The target is a putative Se/S carrier protein-like domain-containing protein from Treponema, or possibly one domain of it: MNNEYLITFHTHFQALTCMRILEKNGLVKNGSVVIKLIPVPREVSSSCGTAVRLNLKKDIVFDKNYFNEIERDEFFKLGEDGKYIPV

The starting binder is a nanobody of 124 residues: QVQLVESGGGLVQAGDSLTLSCAASGRTFSINNMGWFRQHPGKEREFVASINGIVGILYYADSVKGRFTISRDDVKNMVYLQMNSLKPEDTAVYYCAARLSYDVLDRPETVDYWGQGTQVTVSS

The predicted pose of the binder on its target:
Amino acid sequence: MNNEYLITFHTHFQALTCMRILEKNGLVKNGSVVIKLIPVPREVSSSCGTAVRLNLKKDIVFDKNYFNEIERDEFFKLGEDGKYIPV
Amino acid sequence: QVQLVESGGGLVQAGDSLTLSCAASGRTFSINNMGWFRQHPGKEREFVASINGIVGILYYADSVKGRFTISRDDVKNMVYLQMNSLKPEDTAVYYCAARLSYDVLDRPETVDYWGQGTQVTVSS
């Protein structure tokens, strides 16, 4: 539950580019990191948009400081109360 | 070609902390995955931790999760392994490893480049 992240983007093209690059990663290919394009949740933004959701198995850590060369807007982590918290 | 040089190994007491460093040189811009393996006396090399510097995904062996932290500095071409709460079972030669592809770095046969290794000895 707490190992879920959301990435927002300035454009739909950026979200698609992010998906393409993530799909090459071996942990994504083997299902250890599950990715999905979703509409930006209303709690995150009242504007329409596309986000990438990441769900990671317990042995896997996401660190935004190593999320490089992929254009994006903001990062969120799903909190213990079920709300996305900016990170 | 890529060259990897480890440093920071040594003799420490159980419960101590130690930081290993790995300097990468050569064609480092093509390295997507870097990590650490270790070899216990009389055993084969085993996976410890890896880091992907493009998509921000870090991966740890169960035996070290919560105690070890991998990090990366792409400006300096360095990878680090912070080892906390060391146990005698952590005694091994630690190897820096690199894989050029996007595929997971989790087994010795997936490694494209190895360092020469640095000894870590944890006494009780």
């Amino acid at each position: 539950m707490n190992n879920e992240y959301l990435i927002t983007f300035h454009t739909h093209f950026q979200a698609l580019t992010c998906m393409r690059i993530l799909e090459k990663n071996g942990l994504v290919k083997n299902g250890s990191v599950v990715i999905k394009l979703i509409p930006v949740p209303r709690e995150v933004s009242s504007s329409c948009g596309t986000a990438v959701r990441l769900n990671l198995k317990k042995d896997i850590v996401f660190d935004k400081n190593y999320f490089n060369e992929i254009e994006r807007d903001e990062f969120f982590k799903l909190g213990e109360d079920g709300k996305y918290i900016p990170v | 070609q890529v060259q990897l040089v480890e440093s920071g190994g040594g003799l420490v007491q159980a419960g101590d902390s130690l930081t290993l460093s790995c300097a990468a040189s050569g064609r480092t811009f093509s390295i997507n995955n870097m990590g650490w393996f270790r070899q216990h006396p009389g055993k084969e090399r085993e996976f410890v931790a890896s880091i992907n510097g493009i998509v921000g995904i870090l991966y740890y062996a169960d035996s070290v999760k919560g105690r070890f932290t991998i990090s990366r500095d792409d400006v300096k071409n360095m990878v680090y392994l912070q080892m906390n709460s060391l146990k005698p079972e952590d005694t091994a030669v630690y190897y820096c490893a690199a894989r050029l592809s996007y595929d997971v770095l989790d087994r010795p046969e997936t490694v494209d480049y190895w360092g020469q290794g640095t000894q870590v000895t944890v006494s009780s």

Numbering runs sequentially along each chain, rather than by an antibody scheme. Every structure and binding outcome here comes from computation, not measurement.

The site combines helical residues such as L22, K24, L27 and K29, strand residues such as V33 and V61, and neighbouring loops. The binder's CDR2 and adjoining framework form backbone hydrogen bonds along the target's D59 to N68 stretch, while CDR3 meets the helical part. Each design changes one residue of the running best, initially the starting binder.

## Design 1: D103T

If we introduce D103T, what we see is far looser predicted binding. In CDR3, D103 forms a salt bridge with the target's K29. With neutral threonine, no reliable pose emerges, suggesting that this charge pair helps anchor the loop.

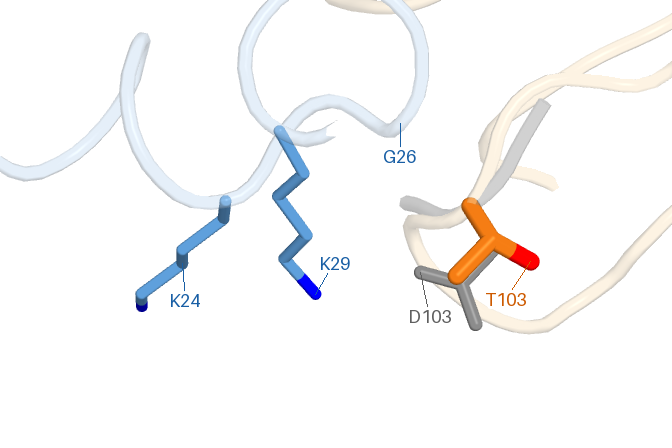
D103T laid onto the earlier pose near target K24, G26 and K29, with the old side chain gray, the new one orange and target residues blue. Dashes in these pictures mark polar contacts in a single prediction; the discussion ignores those that don't recur across predictions.

## Design 2: Y102K

For Y102K, the predicted verdict is a greatly impaired binder. Y102, also in CDR3, rests against the target's K24 and shares a backbone hydrogen bond with its G26. The variant cannot be placed with confidence. A positive charge is plausibly unwelcome near the target's K24 and K29.

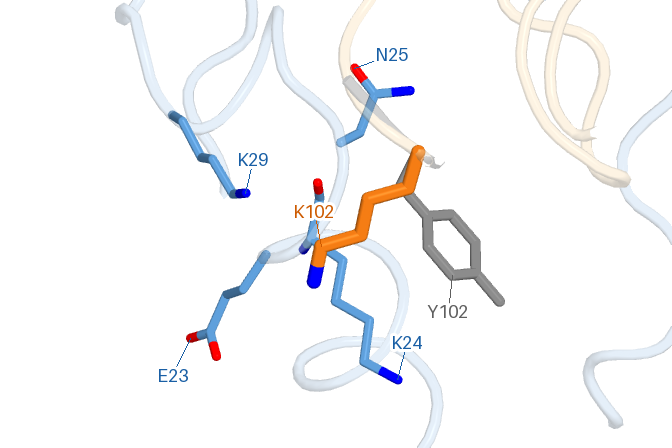
Y102K laid onto the earlier pose, with target E23, K24, N25 and K29.

## Design 3: Y59R

The binding outlook for Y59R is likely very negative. The CDR2 tyrosine lies against the target's L27 and D59. Arginine could in principle pair with that aspartate, but the model finds no convincing complex, leaving no contacts to explain the loss.

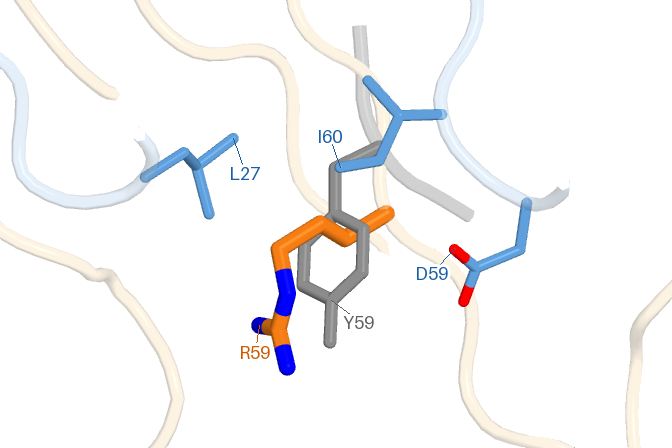
Y59R with target L27, D59 and I60.

## Design 4: I57L

I57L makes predicted binding stronger. This CDR2 isoleucine touches the target's V33; leucine keeps that contact and reaches the target's L27 as well. Leucine branches farther from the backbone, which probably suits this hydrophobic patch better. The change is carried forward into the running best.

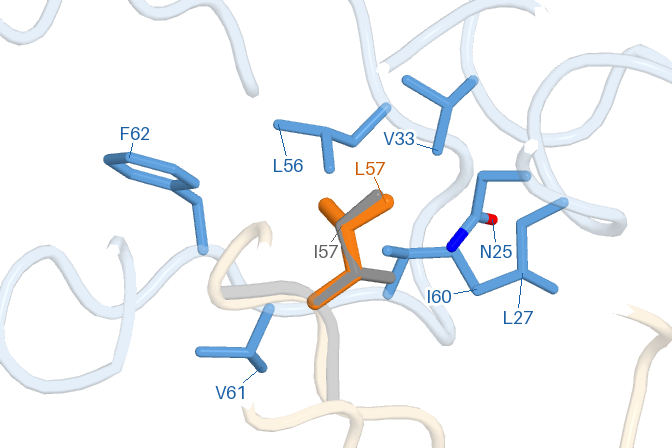
I57L among target L27, V33, I60 and F62.

## Design 5: I51G

With I51G, we expect much looser binding. I51, in CDR2, leans on the target's Y66, whereas glycine makes no lasting contact. Binder I54 and L58 pick up packing, but binder G53 and Y60 lose backbone hydrogen bonds and L57 leaves the target's L27. Such scattered effects suggest that isoleucine also supports the loop's shape.

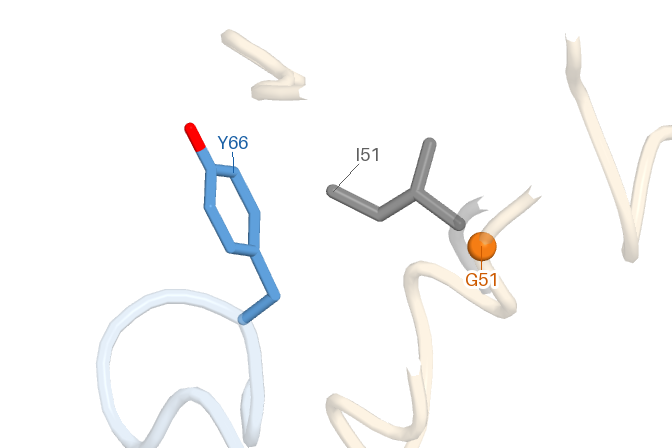
I51G beside target Y66.

## Design 6: I51T

The computed verdict on I51T is a severely impaired binder. Packing against the target's Y66 gives way to an uncertain pose. Threonine branches like isoleucine but is smaller and polar, so with the glycine result we can infer a need for hydrophobic bulk.

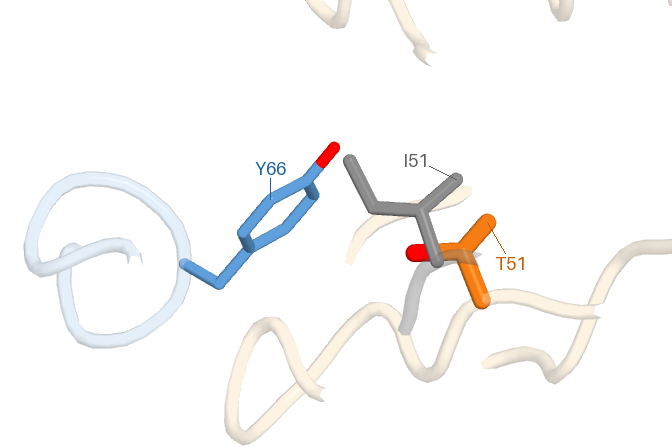
I51T beside target Y66.

## Design 7: Y59F

For Y59F, the binding outlook is likely neutral. In the running best, Y59 sits against the target's D59 and I60, and phenylalanine does the same. Although binder G53 loses its hydrogen bond to the target's N68, the tyrosine hydroxyl seems dispensable. The running best keeps tyrosine.

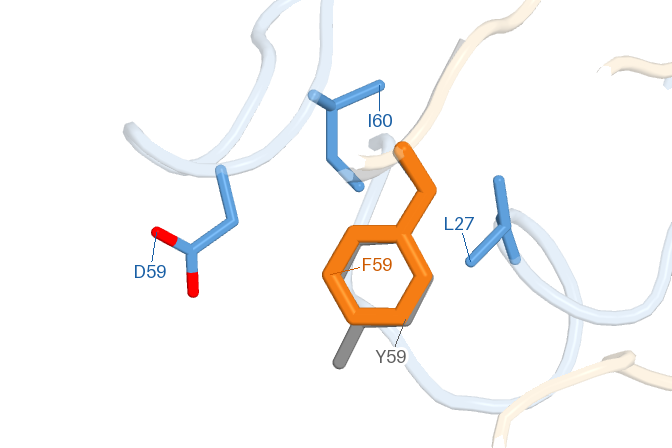
Y59F with target L27, D59 and I60.

## Design 8: V55I

V55I makes modelled binding much weaker. V55, in CDR2, touches the target's L22, and isoleucine extends this to F67 and I70. Binder K65 also gains a salt bridge with the target's D59. These added contacts do not explain the decline, and they remind us that touching more need not mean fitting better.

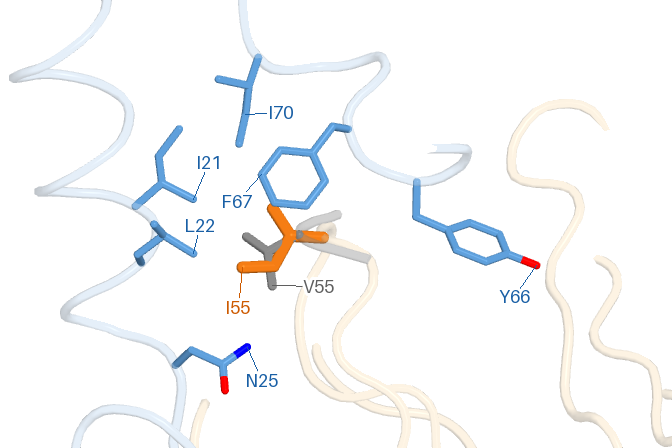
V55I among target L22, F67 and I70.

## Design 9: L57V

If we introduce L57V, predicted binding becomes far looser. Leucine spans the target's L27 and V33, while valine yields no dependable pose. It is shorter and, like the original isoleucine, branches next to the backbone, so it may lack the necessary reach.

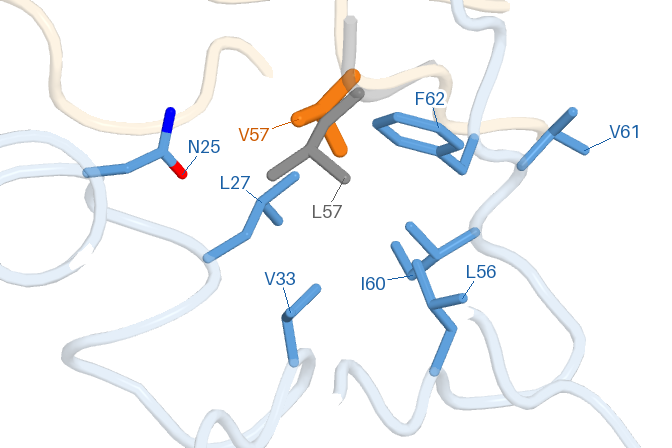
L57V laid onto the earlier pose, with target L27, V33, I60 and F62.

## Design 10: G56F

The predicted verdict for G56F is a badly impaired binder. G56, in CDR2, makes backbone hydrogen bonds with the target's D63 and Y66. With phenylalanine the pose is unresolved. Chains that approach this closely probably leave no room for a ring.

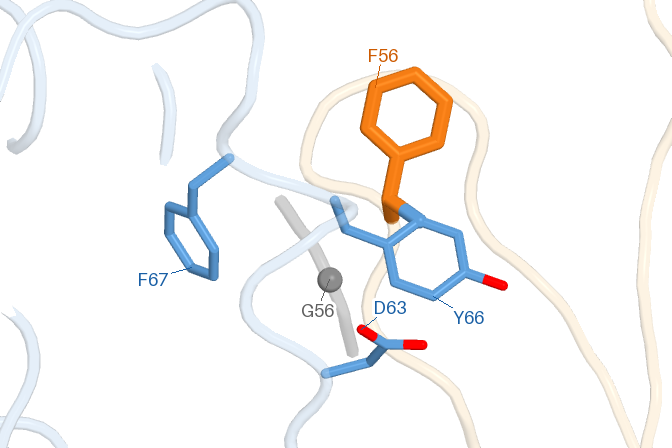
G56F with target D63, Y66 and F67.

## Design 11: I54R

The binding outlook for I54R is likely strongly positive. In CDR2, I54 has a backbone hydrogen bond with the target's N68; arginine retains it and bonds to the backbone of E69 too. Binder V55 gains a backbone bond with the target's Y66, and binder N52 now hydrogen-bonds to the target's N25 and touches L27. Meanwhile, binder I51 stops packing on the target's Y66, and binder G53 and R72 lose their hydrogen bonds to its N68 and Y66.

Arginine may suit the polar, acidic surroundings of the target's E69, but no salt bridge appears. The gain more likely reflects the loop settling into better backbone pairing. The running best now carries I57L and I54R.

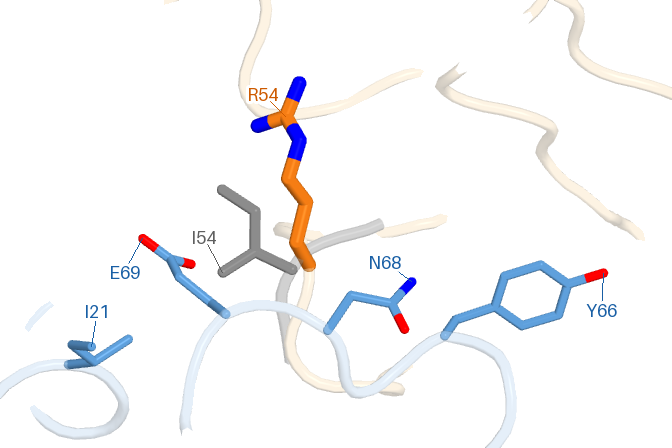
I54R with target I21, Y66, N68 and E69.

## Design 12: G56I

G56I makes predicted binding far weaker. Glycine's backbone still pairs with the target's D63 and Y66, but isoleucine leaves no trustworthy pose. A branched side chain may crowd that pairing or restrict the backbone angles it requires.

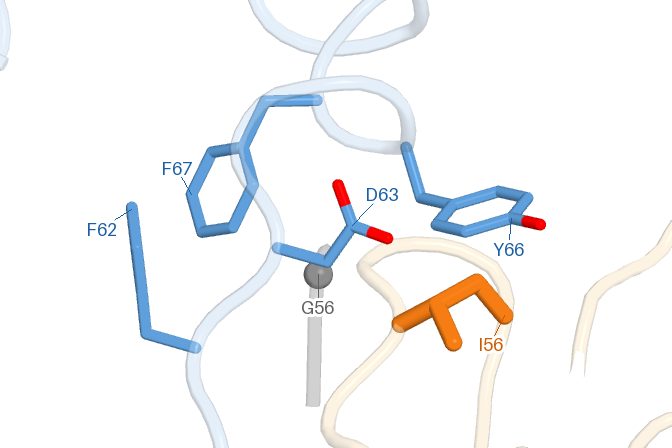
G56I with target F62, D63, Y66 and F67.

## Design 13: V55I

If we introduce V55I into the current running best, we see much looser predicted binding. Valine now touches the target's L22 and F67 and bonds to the backbone of Y66. Isoleucine keeps all this and adds the target's N25, while binder R72 regains its hydrogen bond to Y66. The contacts again offer no explanation, though losses in both backgrounds suggest a space sized for valine.

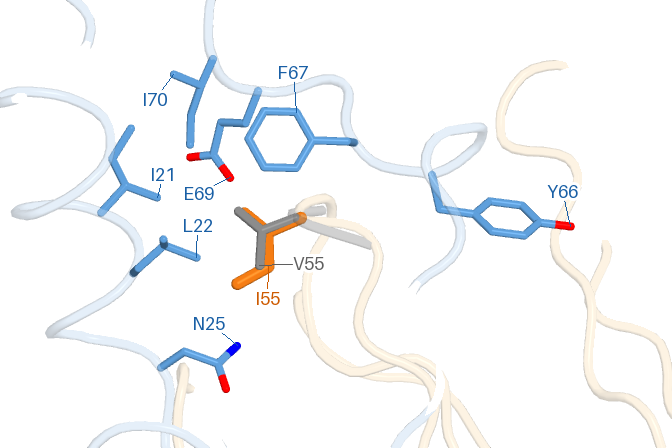
V55I among target L22, N25, Y66 and F67.

## Design 14: Y59R

For Y59R in this background, the computed verdict is an equivalent binder. Arginine preserves tyrosine's packing with the target's D59 and I60 and adds a salt bridge to D59. Binder R72 recovers its bond to the target's Y66, and binder D62 no longer sits near the like-charged target D59, but binder L58 loses packing on the target's V61.

The same change was very costly in the starting binder, so the improved CDR2 may now tolerate more. The running best is unchanged.

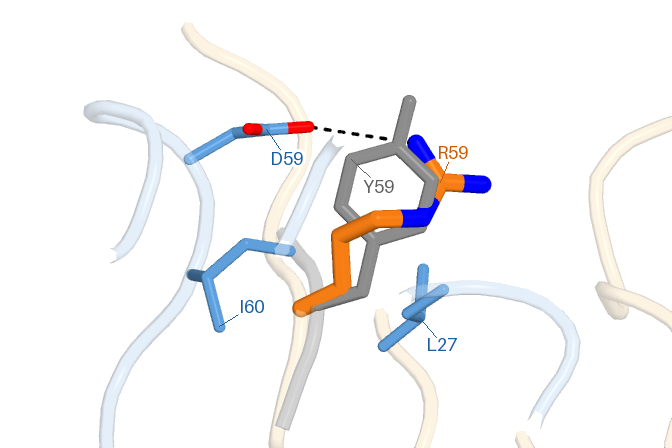
Y59R with target L27, D59 and I60.

## Design 15: G56R

The binding outlook for G56R is likely very negative. Arginine rests on the target's Y66, but glycine's backbone bonds to D63 and Y66 vanish, as do those of binder R54 and V55. New contacts, including a salt bridge from R54 to the target's E69, fail to compensate. The side chain appears to pry the backbones apart.

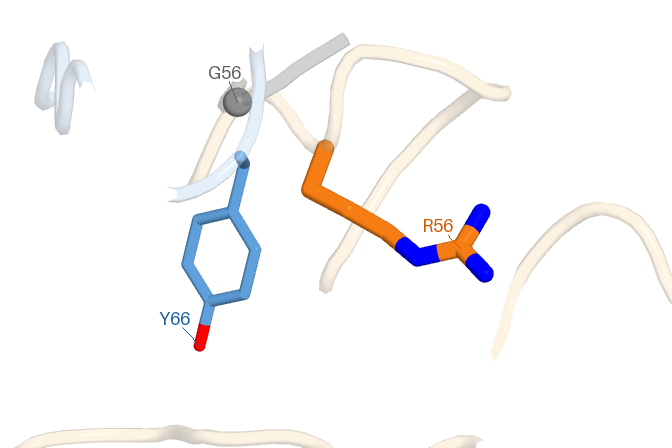
G56R beside target Y66, with the old binder laid onto the new pose.

## Design 16: Y59I

Y59I makes predicted binding essentially no different. Isoleucine trades the target's D59 and I60 for its hydrophobic L27. Binder L58 loses packing on the target's V61, and binder Y60 loses its backbone bond with the target's D59. An aromatic ring seems optional here, though tyrosine stays in the running best.

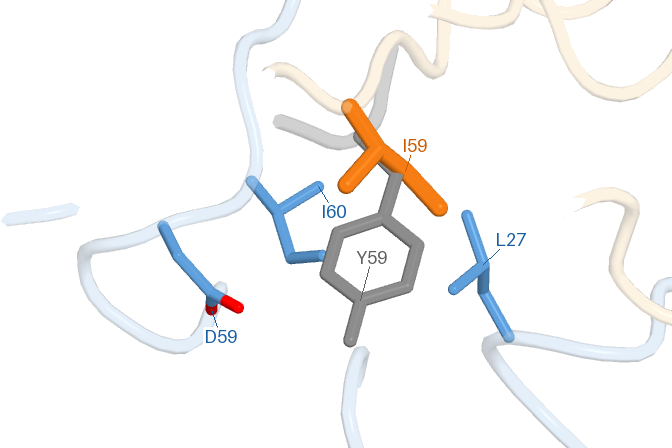
Y59I with target L27, D59 and I60.

## Design 17: Y102N

With Y102N, we expect steady binding. Asparagine gives up tyrosine's contact with the target's K24 but keeps the backbone bond to G26, and binder R72 regains its bond to the target's Y66. The backbone may therefore matter more than the ring. Lysine's earlier loss could reflect its charge, although that background differed. The change is not kept.

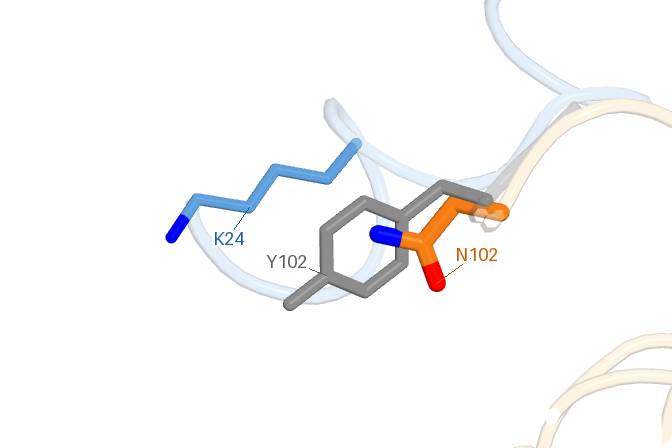
Y102N beside target K24.

## Design 18: G56V

The modelled verdict on G56V is a heavily impaired binder. In place of glycine's backbone pairing with the target's D63 and Y66, we get no credible pose. Even valine seems too much, supporting the inference that this position needs glycine's small size or flexibility.

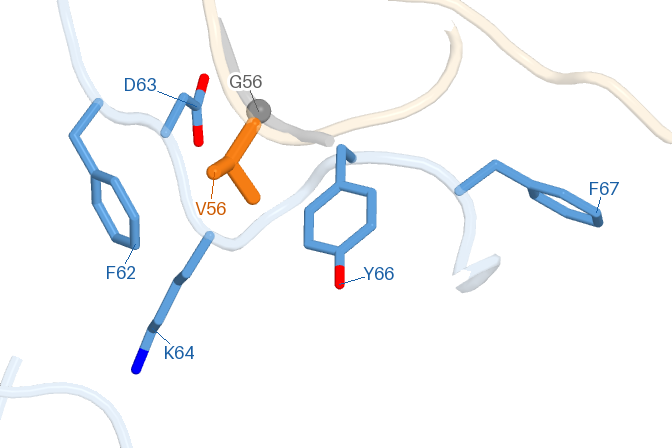
G56V with target F62, D63, Y66 and F67.

## Design 19: Y59D

For Y59D, the binding outlook is likely negative. Aspartate still touches the target's I60 but loses contact with the target's D59, as does the backbone of binder Y60. That backbone bond also disappeared with Y59I at no apparent cost, so repulsion between the aspartates is the likelier cause.

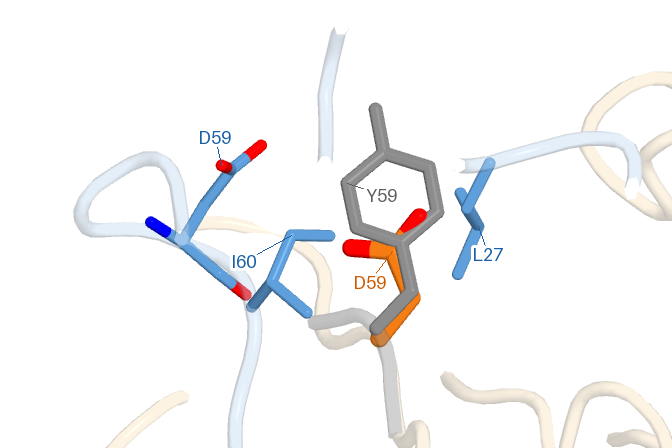
Y59D with target L27, D59 and I60.

## What this target wants

The best design overall carries I54R and I57L, and is predicted to bind far better than the start, with a confidently modelled interface: QVQLVESGGGLVQAGDSLTLSCAASGRTFSINNMGWFRQHPGKEREFVASINGRVGLLYYADSVKGRFTISRDDVKNMVYLQMNSLKPEDTAVYYCAARLSYDVLDRPETVDYWGQGTQVTVSS

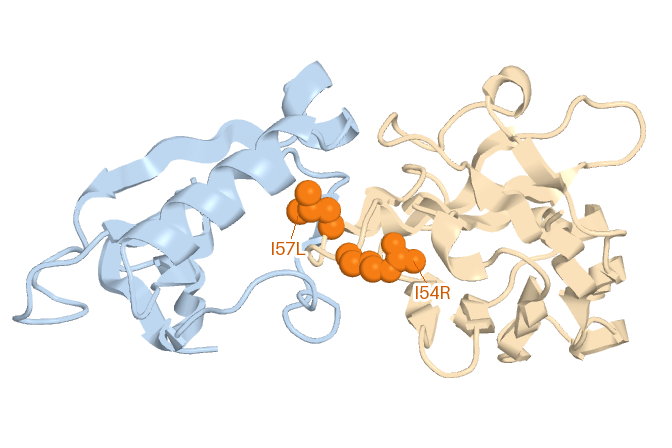
The final complex, with the target pale blue, the binder pale orange and the changed side chains, I54R and I57L, as orange spheres.

The predictions favor a CDR2 whose backbone pairs closely with the target. Binder residues 54, 55, 56, 58 and 60 carry this pairing, to target D59, V61, D63, Y66, N68 and E69. Glycine is preferred at 56, where every replacement is very costly, and arginine over isoleucine at 54. Hydrophobic fit appears precise: valine rather than isoleucine at 55, against target L22 and F67, and leucine rather than isoleucine or valine at 57, against target L27 and V33. Isoleucine is favored at 51, perhaps as loop support, since it no longer touches the target.

Binder position 59 is more permissive, accepting phenylalanine and, once CDR2 is improved, isoleucine or arginine. In CDR3, the predictions favor aspartate at 103 to meet target K29, and tyrosine or asparagine at 102, with its backbone bonded to target G26. They argue against aspartate at 59, lysine at 102, and any side-chain contact gained by breaking up the CDR2 backbone pairing.